Interviewer: The surface this nanobody covers is a patch of strands and loops on a bacterial cupin domain-containing protein.

The target sequence is: MTTSTEGRTVTDSASDDGRPAVVLHASEITPRQRGGGARTIPLVSQQVGAKDFLNGITMFAPGSAIPEHIHNCDESVLILKGSAVAHIDGKQYPVSVGDNSFIPAGIQHFFHNTSETEELHIFWTYASTDATRTVIATGVTTRIDEEHGTNIA

The starting nanobody is: QVQLQESGGGLVQPGGSLRLSCAASGSISRINIMGWYRQTPGNQRELVATITSGGGTYYADSLKGRFTISRENAENTVYLQMNSLKPEDTAIYYCKYVRVSSPSRGKDYWGQGTQVTVSS

Co-folded model of the target and the binder:
């Protein structure tokens, strides 16, 4: 018997720890509003049984960015659609579809969608289910899973 | 727990300079943000500058060019170099430490403040 919850198909699996495998259908997941012209589709999270990482897709409206920040864990960012300027460690890097950034824990960064007309889509992975974001201008820290509504505690 | 020790405040003439320091001790996280805020009577604390454990800096727009934040790698100590001081810079300056660690949320720690007075 398989069950379905927003945008996922749960398999009948016999994993050693009772965690079923899932397929996550991004087109069927309601994006979460992030403010500042950003929307996020969470994918892998503790809600689906992940223990070691989080991932998802963030879509940035033309001209948008989120404030410069750091994480408590490593991050991988792949460009899925559009182009951006990646601000990493105080330097700027033009990036486009297929480019991937590795951002170590504690390194300040943000991505800026410099297009006046097109969305930027990024696929990000955080190397911890306890990942946080700390905005450097304010010092405010939030859990990524709280920002995305995927926390379980 | 994190303790913050501020120093370097005092009385200075307009146009002068001061260097504030803040040493963090206790349960120091590898990833953190330290910074300086200031407060005048009747007003909220306002950002002056922040610096990450990786060396990234952020300054309040109104203070760019006159103030410089820096930190010493081994000692968890941050400095605020304040140049071309004006009477409007008179305030209590507070050091802030933000823990950035897994699995817990960051937590803010504040120093007791050091008075800076710019007066002729």
């Amino acid at each position: 018997m398989t069950t379905s919850t927003e945008g996922r198909t749960v398999t009948d699996s016999a994993s050693d720890d009772g965690r079923p495998a899932v397929v996550l259908h991004a087109s069927e997941i309601t994006p979460r509003q992030r403010g500042g012209g950003a929307r996020t589709i969470p994918l892998v999270s503790q809600q689906v049984g992940a223990k070691d990482f989080l991932n998802g897709i963030t879509m940035f409206a033309p001209g948008s960015a989120i404030p410069e920040h750091i994480h408590n864990c490593d991050e991988s960012v792949l460009i899925l659609k559009g182009s951006a300027v990646a601000h990493i460690d105080g330097k700027q890097y033009p990036v486009s579809v297929g480019d991937n950034s590795f951002i170590p824990a504690g390194i300040q960064h943000f991505f800026h969608n410099t297009s006046e007309t097109e969305e930027l889509h990024i696929f990000w992975t955080y190397a911890s289910t306890d990942a946080t974001r700390t905005v450097i201008a304010t010092g405010v820290t939030t859990r990524i899973d709280e920002e995305h509504g995927t926390n379980i505690a | 727990q994190v303790q913050l020790q501020e120093s370097g405040g005092g009385l200075v003439q307009p146009g002068g300079s001061l260097r504030l320091s803040c040493a963090a001790s206790g349960s120091i996280s590898r990833i953190n943000i330290m910074g300086w805020y200031r407060q005048t009577p009747g007003n909220q604390r306002e950002l002056v500058a922040t610096i990450t454990s990786g060396g990234g800096t952020y300054y309040a727009d109104s203070l760019k060019g006159r103030f410089t934040i820096s930190r010493e790698n081994a000692e968890n100590t941050v400095y605020l170099q304040m140049n071309s001081l004006k009477p409007e810079d008179t305030a209590i300056y507070y050091c802030k430490y933000v823990r950035v660690s897994s699995p817990s949320r960051g937590k803010d720690y504040w120093g007791q403040g050091t008075q800076v007075t710019v007066s002729s």

How do they meet?

Designer: The structures and outcomes here all come from computation, not experiment. Numbering runs sequentially along each chain. The nanobody's Ile31 and Ile33 in CDR1 and Val100 in CDR3 cover an area including target Ile70, Asn72 and Thr134. In CDR2, binder Tyr58 rests against target Ile136 and Ala137.

Interviewer: What does Y58D+R105V+G106E do in the first round?

Designer: It is predicted to destabilize the complex, so the start remains the reference, our best design so far. The replacements remove the binder's ring against target Ile136 and Ala137 and its salt bridge to target Glu146, and add an acid near target Thr141. The variant cannot be placed reliably, and no single replacement can be blamed.

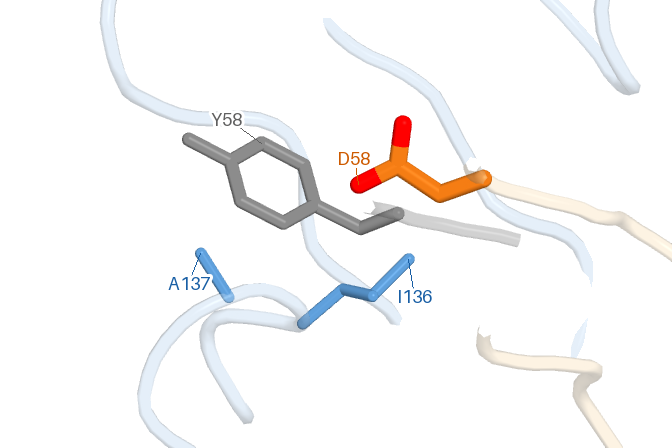
Y58D beside target Ile136 and Ala137, with the old side chain gray, the new one orange and target residues blue. Only one of the repeated predictions is pictured each time, with dashes for its possible hydrogen bonds; some don't hold up in repeat predictions, and the text doesn't count them.

Interviewer: What about G54N, in CDR2?

Designer: It is predicted to bind more tightly and becomes the reference. Binder Gly54 only grazes target Gly106, whereas asparagine hydrogen-bonds to that residue's backbone and lies against target Ile107. A short amide plausibly suits this loop's exposed backbone. Binder Thr57 also gains a backbone hydrogen bond to target Gln108, while target Ile136 loses its packing with binder Ile33 and its hydrogen bond with binder Thr50.

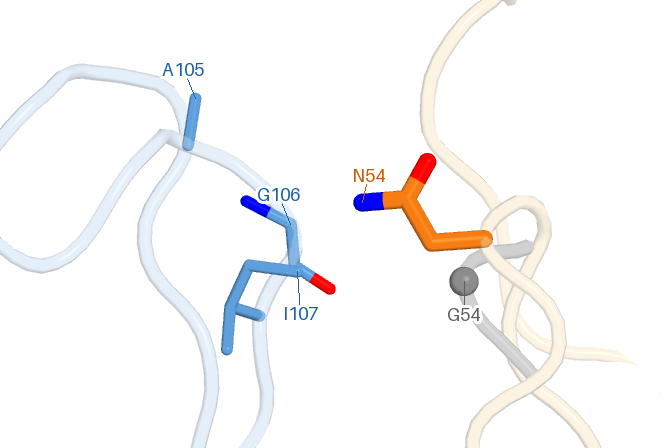
G54N with target Ala105, Gly106 and Ile107.

Interviewer: And R105N, in CDR3?

Designer: That is predicted to be neutral and is not kept. Binder Arg105 lies against target Arg143 and pairs with Glu146, while asparagine finds no lasting partner. This suggests the salt bridge contributes little overall.

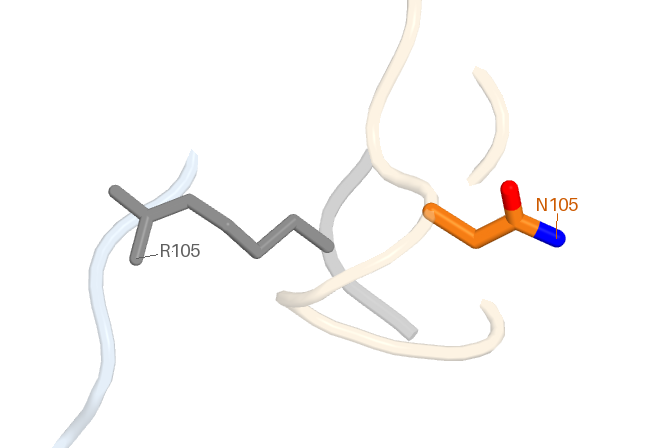
R105N, with the old binder laid onto the new pose and no target residue near enough to draw.

Interviewer: How does T50I+G106T fare?

Designer: It is predicted to bind worse than the reference. Binder Thr50 and Gly106 make only glancing contact with target Ile136 and Thr141, respectively. Both replacements add bulk, but without a dependable pose the cause stays open.

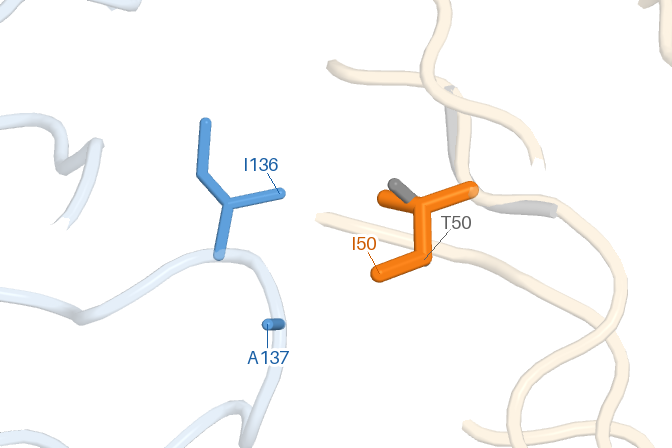
T50I near target Ile136 and Ala137.

Interviewer: What happens with N54L+G56L+S101Q?

Designer: It is predicted to destabilize the complex greatly. Leucine cannot make the side-chain hydrogen bond that binder Asn54 offers target Gly106, which may be part of the cost. Larger residues also replace binder Gly56, near target Asp89 and Gln108, and binder Ser101, near target Asn72. Where they settle is uncertain.

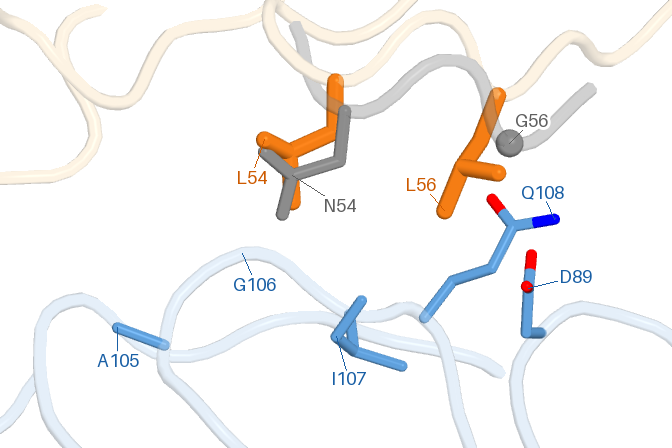
N54L+G56L with target Asp89, Ala105, Gly106, Ile107 and Gln108.

Interviewer: And the round with T50E+S104F+R105S?

Designer: That combination is predicted to bind far more weakly. It puts a charge near hydrophobic target Ile136, adds a large ring where binder Ser104 brushes target Thr132, and removes the salt bridge to target Glu146. Burying the glutamate could be costly, but there is no trustworthy pose to support that inference.

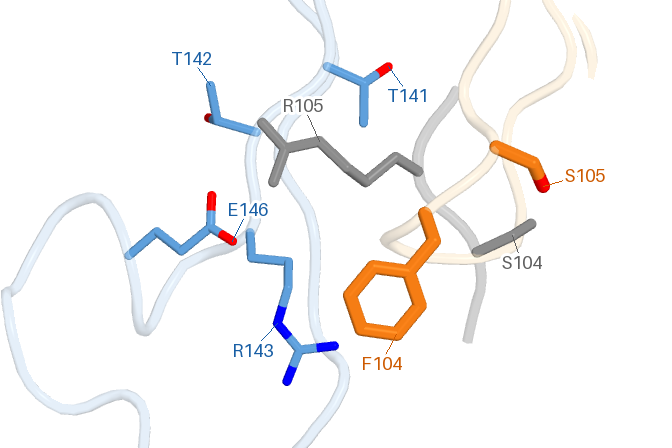
S104F+R105S, with the variant laid onto the earlier design's pose, beside target Thr141, Thr142, Arg143 and Glu146.

Interviewer: What comes of V98T+S102H?

Designer: It is predicted to bind about as well, so the reference stays. Threonine, similar in shape to binder Val98, keeps the same faint contacts with target Thr134, Gly139 and Thr141, while binder His102 has no stable partner. Binder Pro103 gains packing against target Thr132, perhaps offsetting the loss of binder Lys96's hydrogen bond to target Thr138 and of the salt bridge to target Glu146.

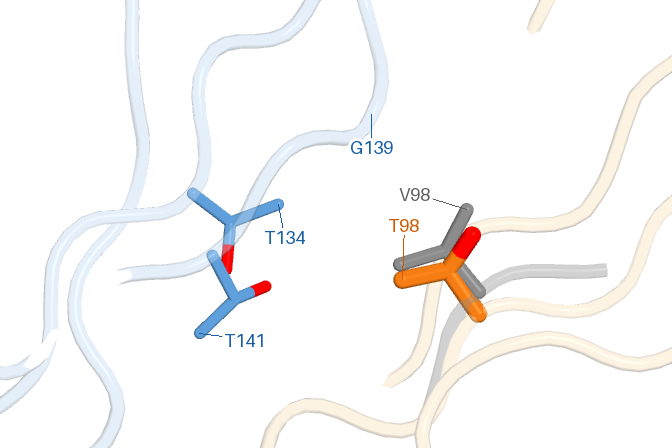
V98T with target Thr134, Gly139 and Thr141.

Interviewer: How about S104L+G106I?

Designer: The pair is predicted to be deleterious. Binder Ile106 now presses against target Thr141, but binder Leu104 makes no consistent contact, and the salt bridge to target Glu146 disappears. Since losing that bridge is tolerated in other rounds, an exposed leucine or the loss of glycine's flexibility seems a likelier cause.

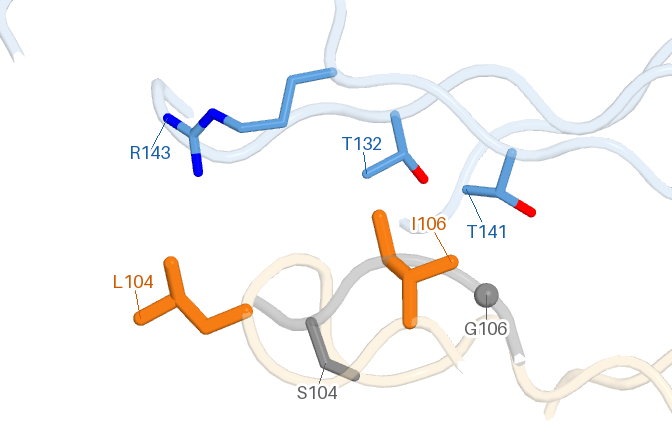
S104L+G106I with target Thr132, Thr141 and Arg143.

Interviewer: What does V98P+G106S do?

Designer: It is predicted to bind more weakly. Binder Pro98 sits against target Gly139, while binder Ser106 has no regular partner. Contacts appear elsewhere with target Ile136, Thr138 and Thr141, but binder Val100 leaves target Ile70 and Asn72, and binder Asn54 loses its hydrogen bond. Proline restricts the backbone and may be shifting CDR3, though its effect is not isolated.

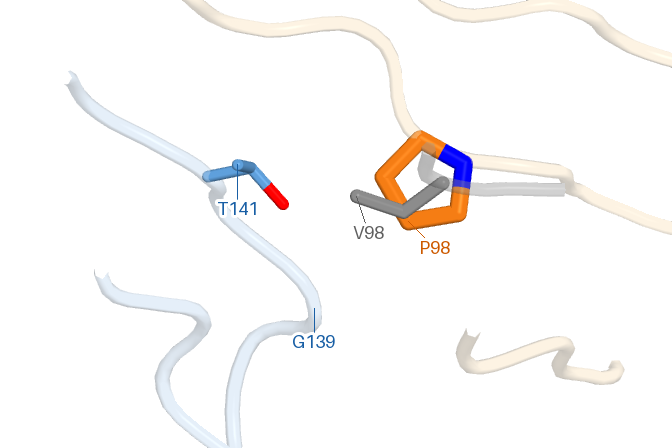
V98P, with the old binder laid onto the new pose, near target Gly139 and Thr141.

Interviewer: And R105A alone?

Designer: Predicted binding is essentially unchanged, and the reference still carries only G54N. Alanine gives up the contacts with target Arg143 and Glu146, again suggesting that they are dispensable.

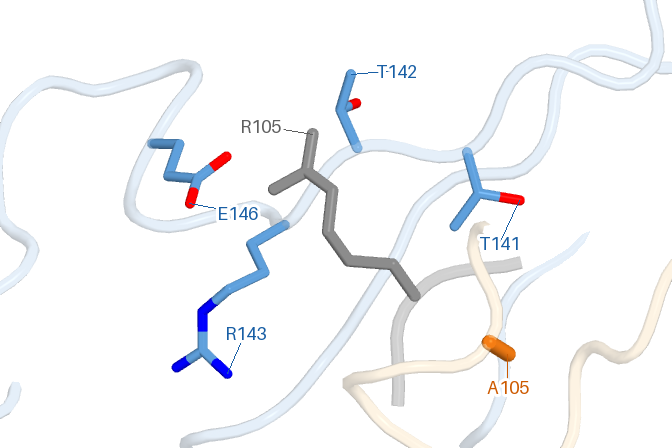
R105A with target Thr141, Thr142, Arg143 and Glu146.

Interviewer: What is the result of T50L+V98I?

Designer: It is predicted to stabilize the complex and becomes the reference. Marginal contacts turn into packing, with binder Leu50 against target Ile136 and binder Ile98 against target Gly139. Glycine has no side chain, so a larger hydrophobic neighbour may fill the space over it. Binder Arg99 and Val100 gain backbone hydrogen bonds to target Thr141 and Thr132, respectively, and binder Pro103 moves from target Asp130 to Arg143. Binder Asn54 and Lys96 lose their hydrogen bonds. This round cannot divide the credit between the replacements.

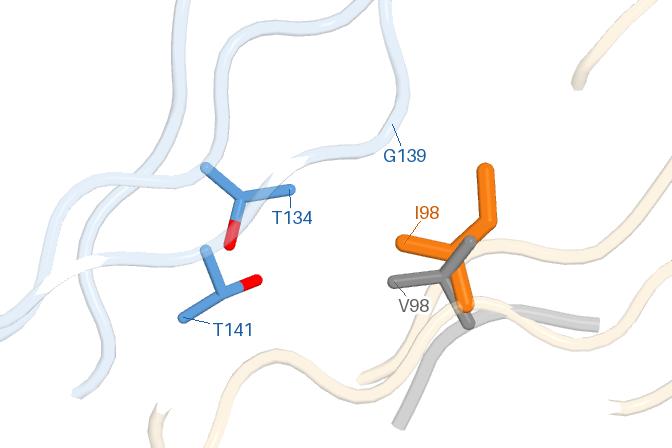
V98I with target Thr134, Gly139 and Thr141.

Interviewer: How does Y58K+R105L compare with that reference?

Designer: It is predicted to bind much worse. Binder Lys58 still lies against target Ile136, and binder Leu105 skims target Thr141, where arginine now has no steady contact. The contacts don't explain so large a drop, although a flexible, charged lysine may substitute poorly for an aromatic ring.

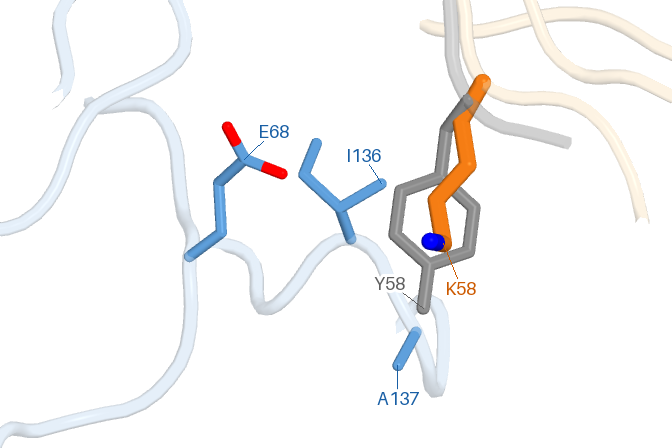
Y58K with target Glu68, Ile136 and Ala137.

Interviewer: What about L50Y+V100I+P103I?

Designer: Together they are predicted to be strongly deleterious. Binder Tyr50 reaches target Gly139 as well as Ile136, and binder Ile100 retains valine's packing, but binder Ile103 lacks proline's contact with target Arg143. The backbone hydrogen bonds to target Thr132 and Thr141 both vanish, while one forms between binder Ser101 and target Asn72. The extra bulk may push CDR3 out of alignment with the target's strands.

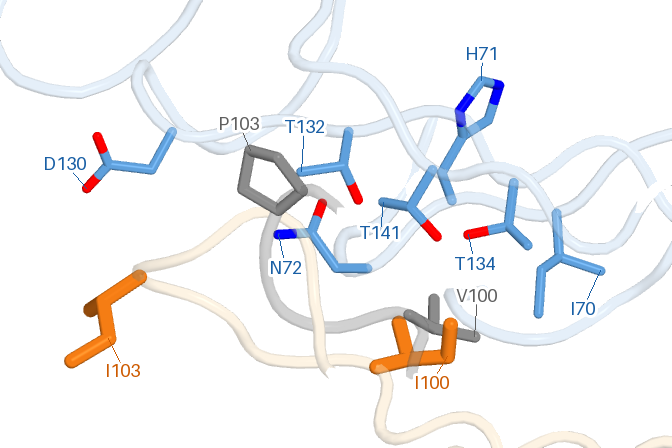
V100I+P103I with target Ile70, His71, Asn72, Asp130, Thr132, Thr134 and Thr141.

Interviewer: And R105L by itself?

Designer: It is predicted to bind worse. Neither side chain holds a steady target contact, so contacts offer no explanation. Asparagine and alanine are tolerated on the earlier reference, so exposing a large hydrophobic group might be the problem. The drop is smaller than with Y58K+R105L, implying that Y58K adds its own cost.

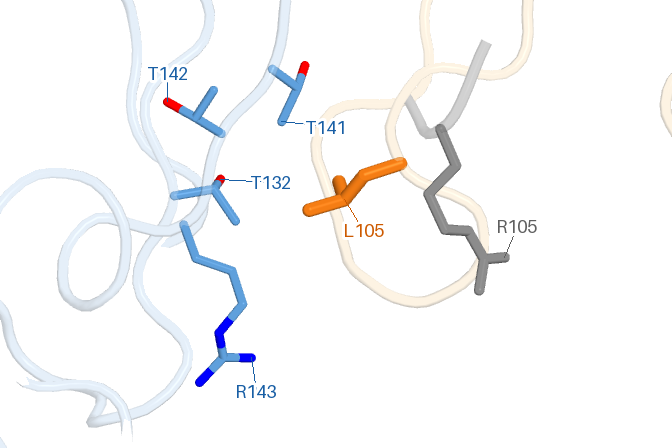
R105L, with the old binder laid onto the new pose, near target Thr132, Thr141, Thr142 and Arg143.

Interviewer: What does L50T+R99S+S101Q give?

Designer: It is predicted to be beneficial and becomes the reference. The restored binder Thr50 only brushes target Ile136, so leucine's packing appears inessential. Binder Ser99 keeps the backbone hydrogen bond to target Thr141, and binder Gln101 lightly touches target Thr141 as well as Asn72 and Thr132. These small differences don't explain the gain, and none of the replacements is tested alone.

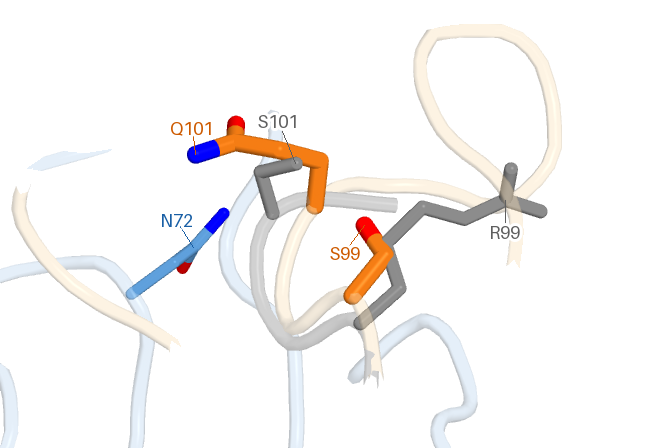
R99S+S101Q near target Asn72.

Interviewer: Which design is best overall?

Designer: This one, carrying G54N+V98I+R99S+S101Q. It is predicted to bind far more tightly than the start, with a confidently modelled interface.

Its sequence is: QVQLQESGGGLVQPGGSLRLSCAASGSISRINIMGWYRQTPGNQRELVATITSNGGTYYADSLKGRFTISRENAENTVYLQMNSLKPEDTAIYYCKYISVQSPSRGKDYWGQGTQVTVSS

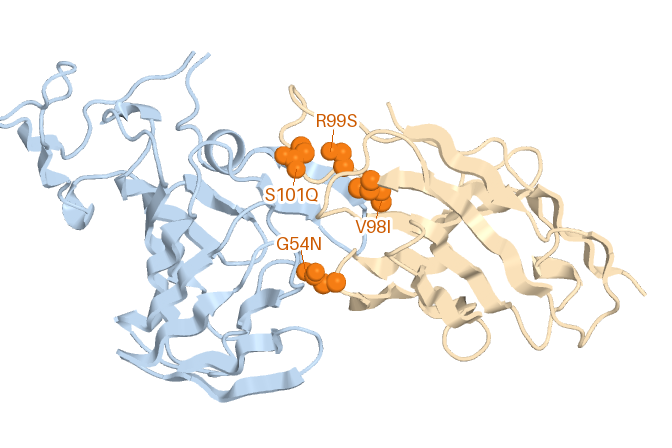
The whole final complex, with the target pale blue, the binder pale orange and side chains that differ from the start as orange spheres.

Interviewer: What does this target want from a binder?

Designer: The predictions favor medium-sized hydrophobic side chains on the binder: Ile31 on target Ala105, Ile33 and Val100 on target Ile70 and Thr134, and Ile98 over target Gly139. In CDR2 they favor aromatic Tyr58 against target Ile136 and Ala137, and the amide of binder Asn54 at the backbone of target Gly106.

They also favor a CDR3 lying close along the strands, with backbone hydrogen bonds from binder positions 99 and 100 to target Thr141 and Thr132. In the final model, binder Ser102 hydrogen-bonds to target Arg143 and binder Arg105 pairs with target Asp130, though that arginine's partners vary between designs.

On the binder, they disfavor leucine at 105 and, alongside it, lysine at 58. Less certainly, because the evidence comes from combinations, they argue against acids at 50 or 58, leucines at 54 and 56, proline at 98, extra bulk at 50, 100 and 103 together, and replacing the binder's Gly106.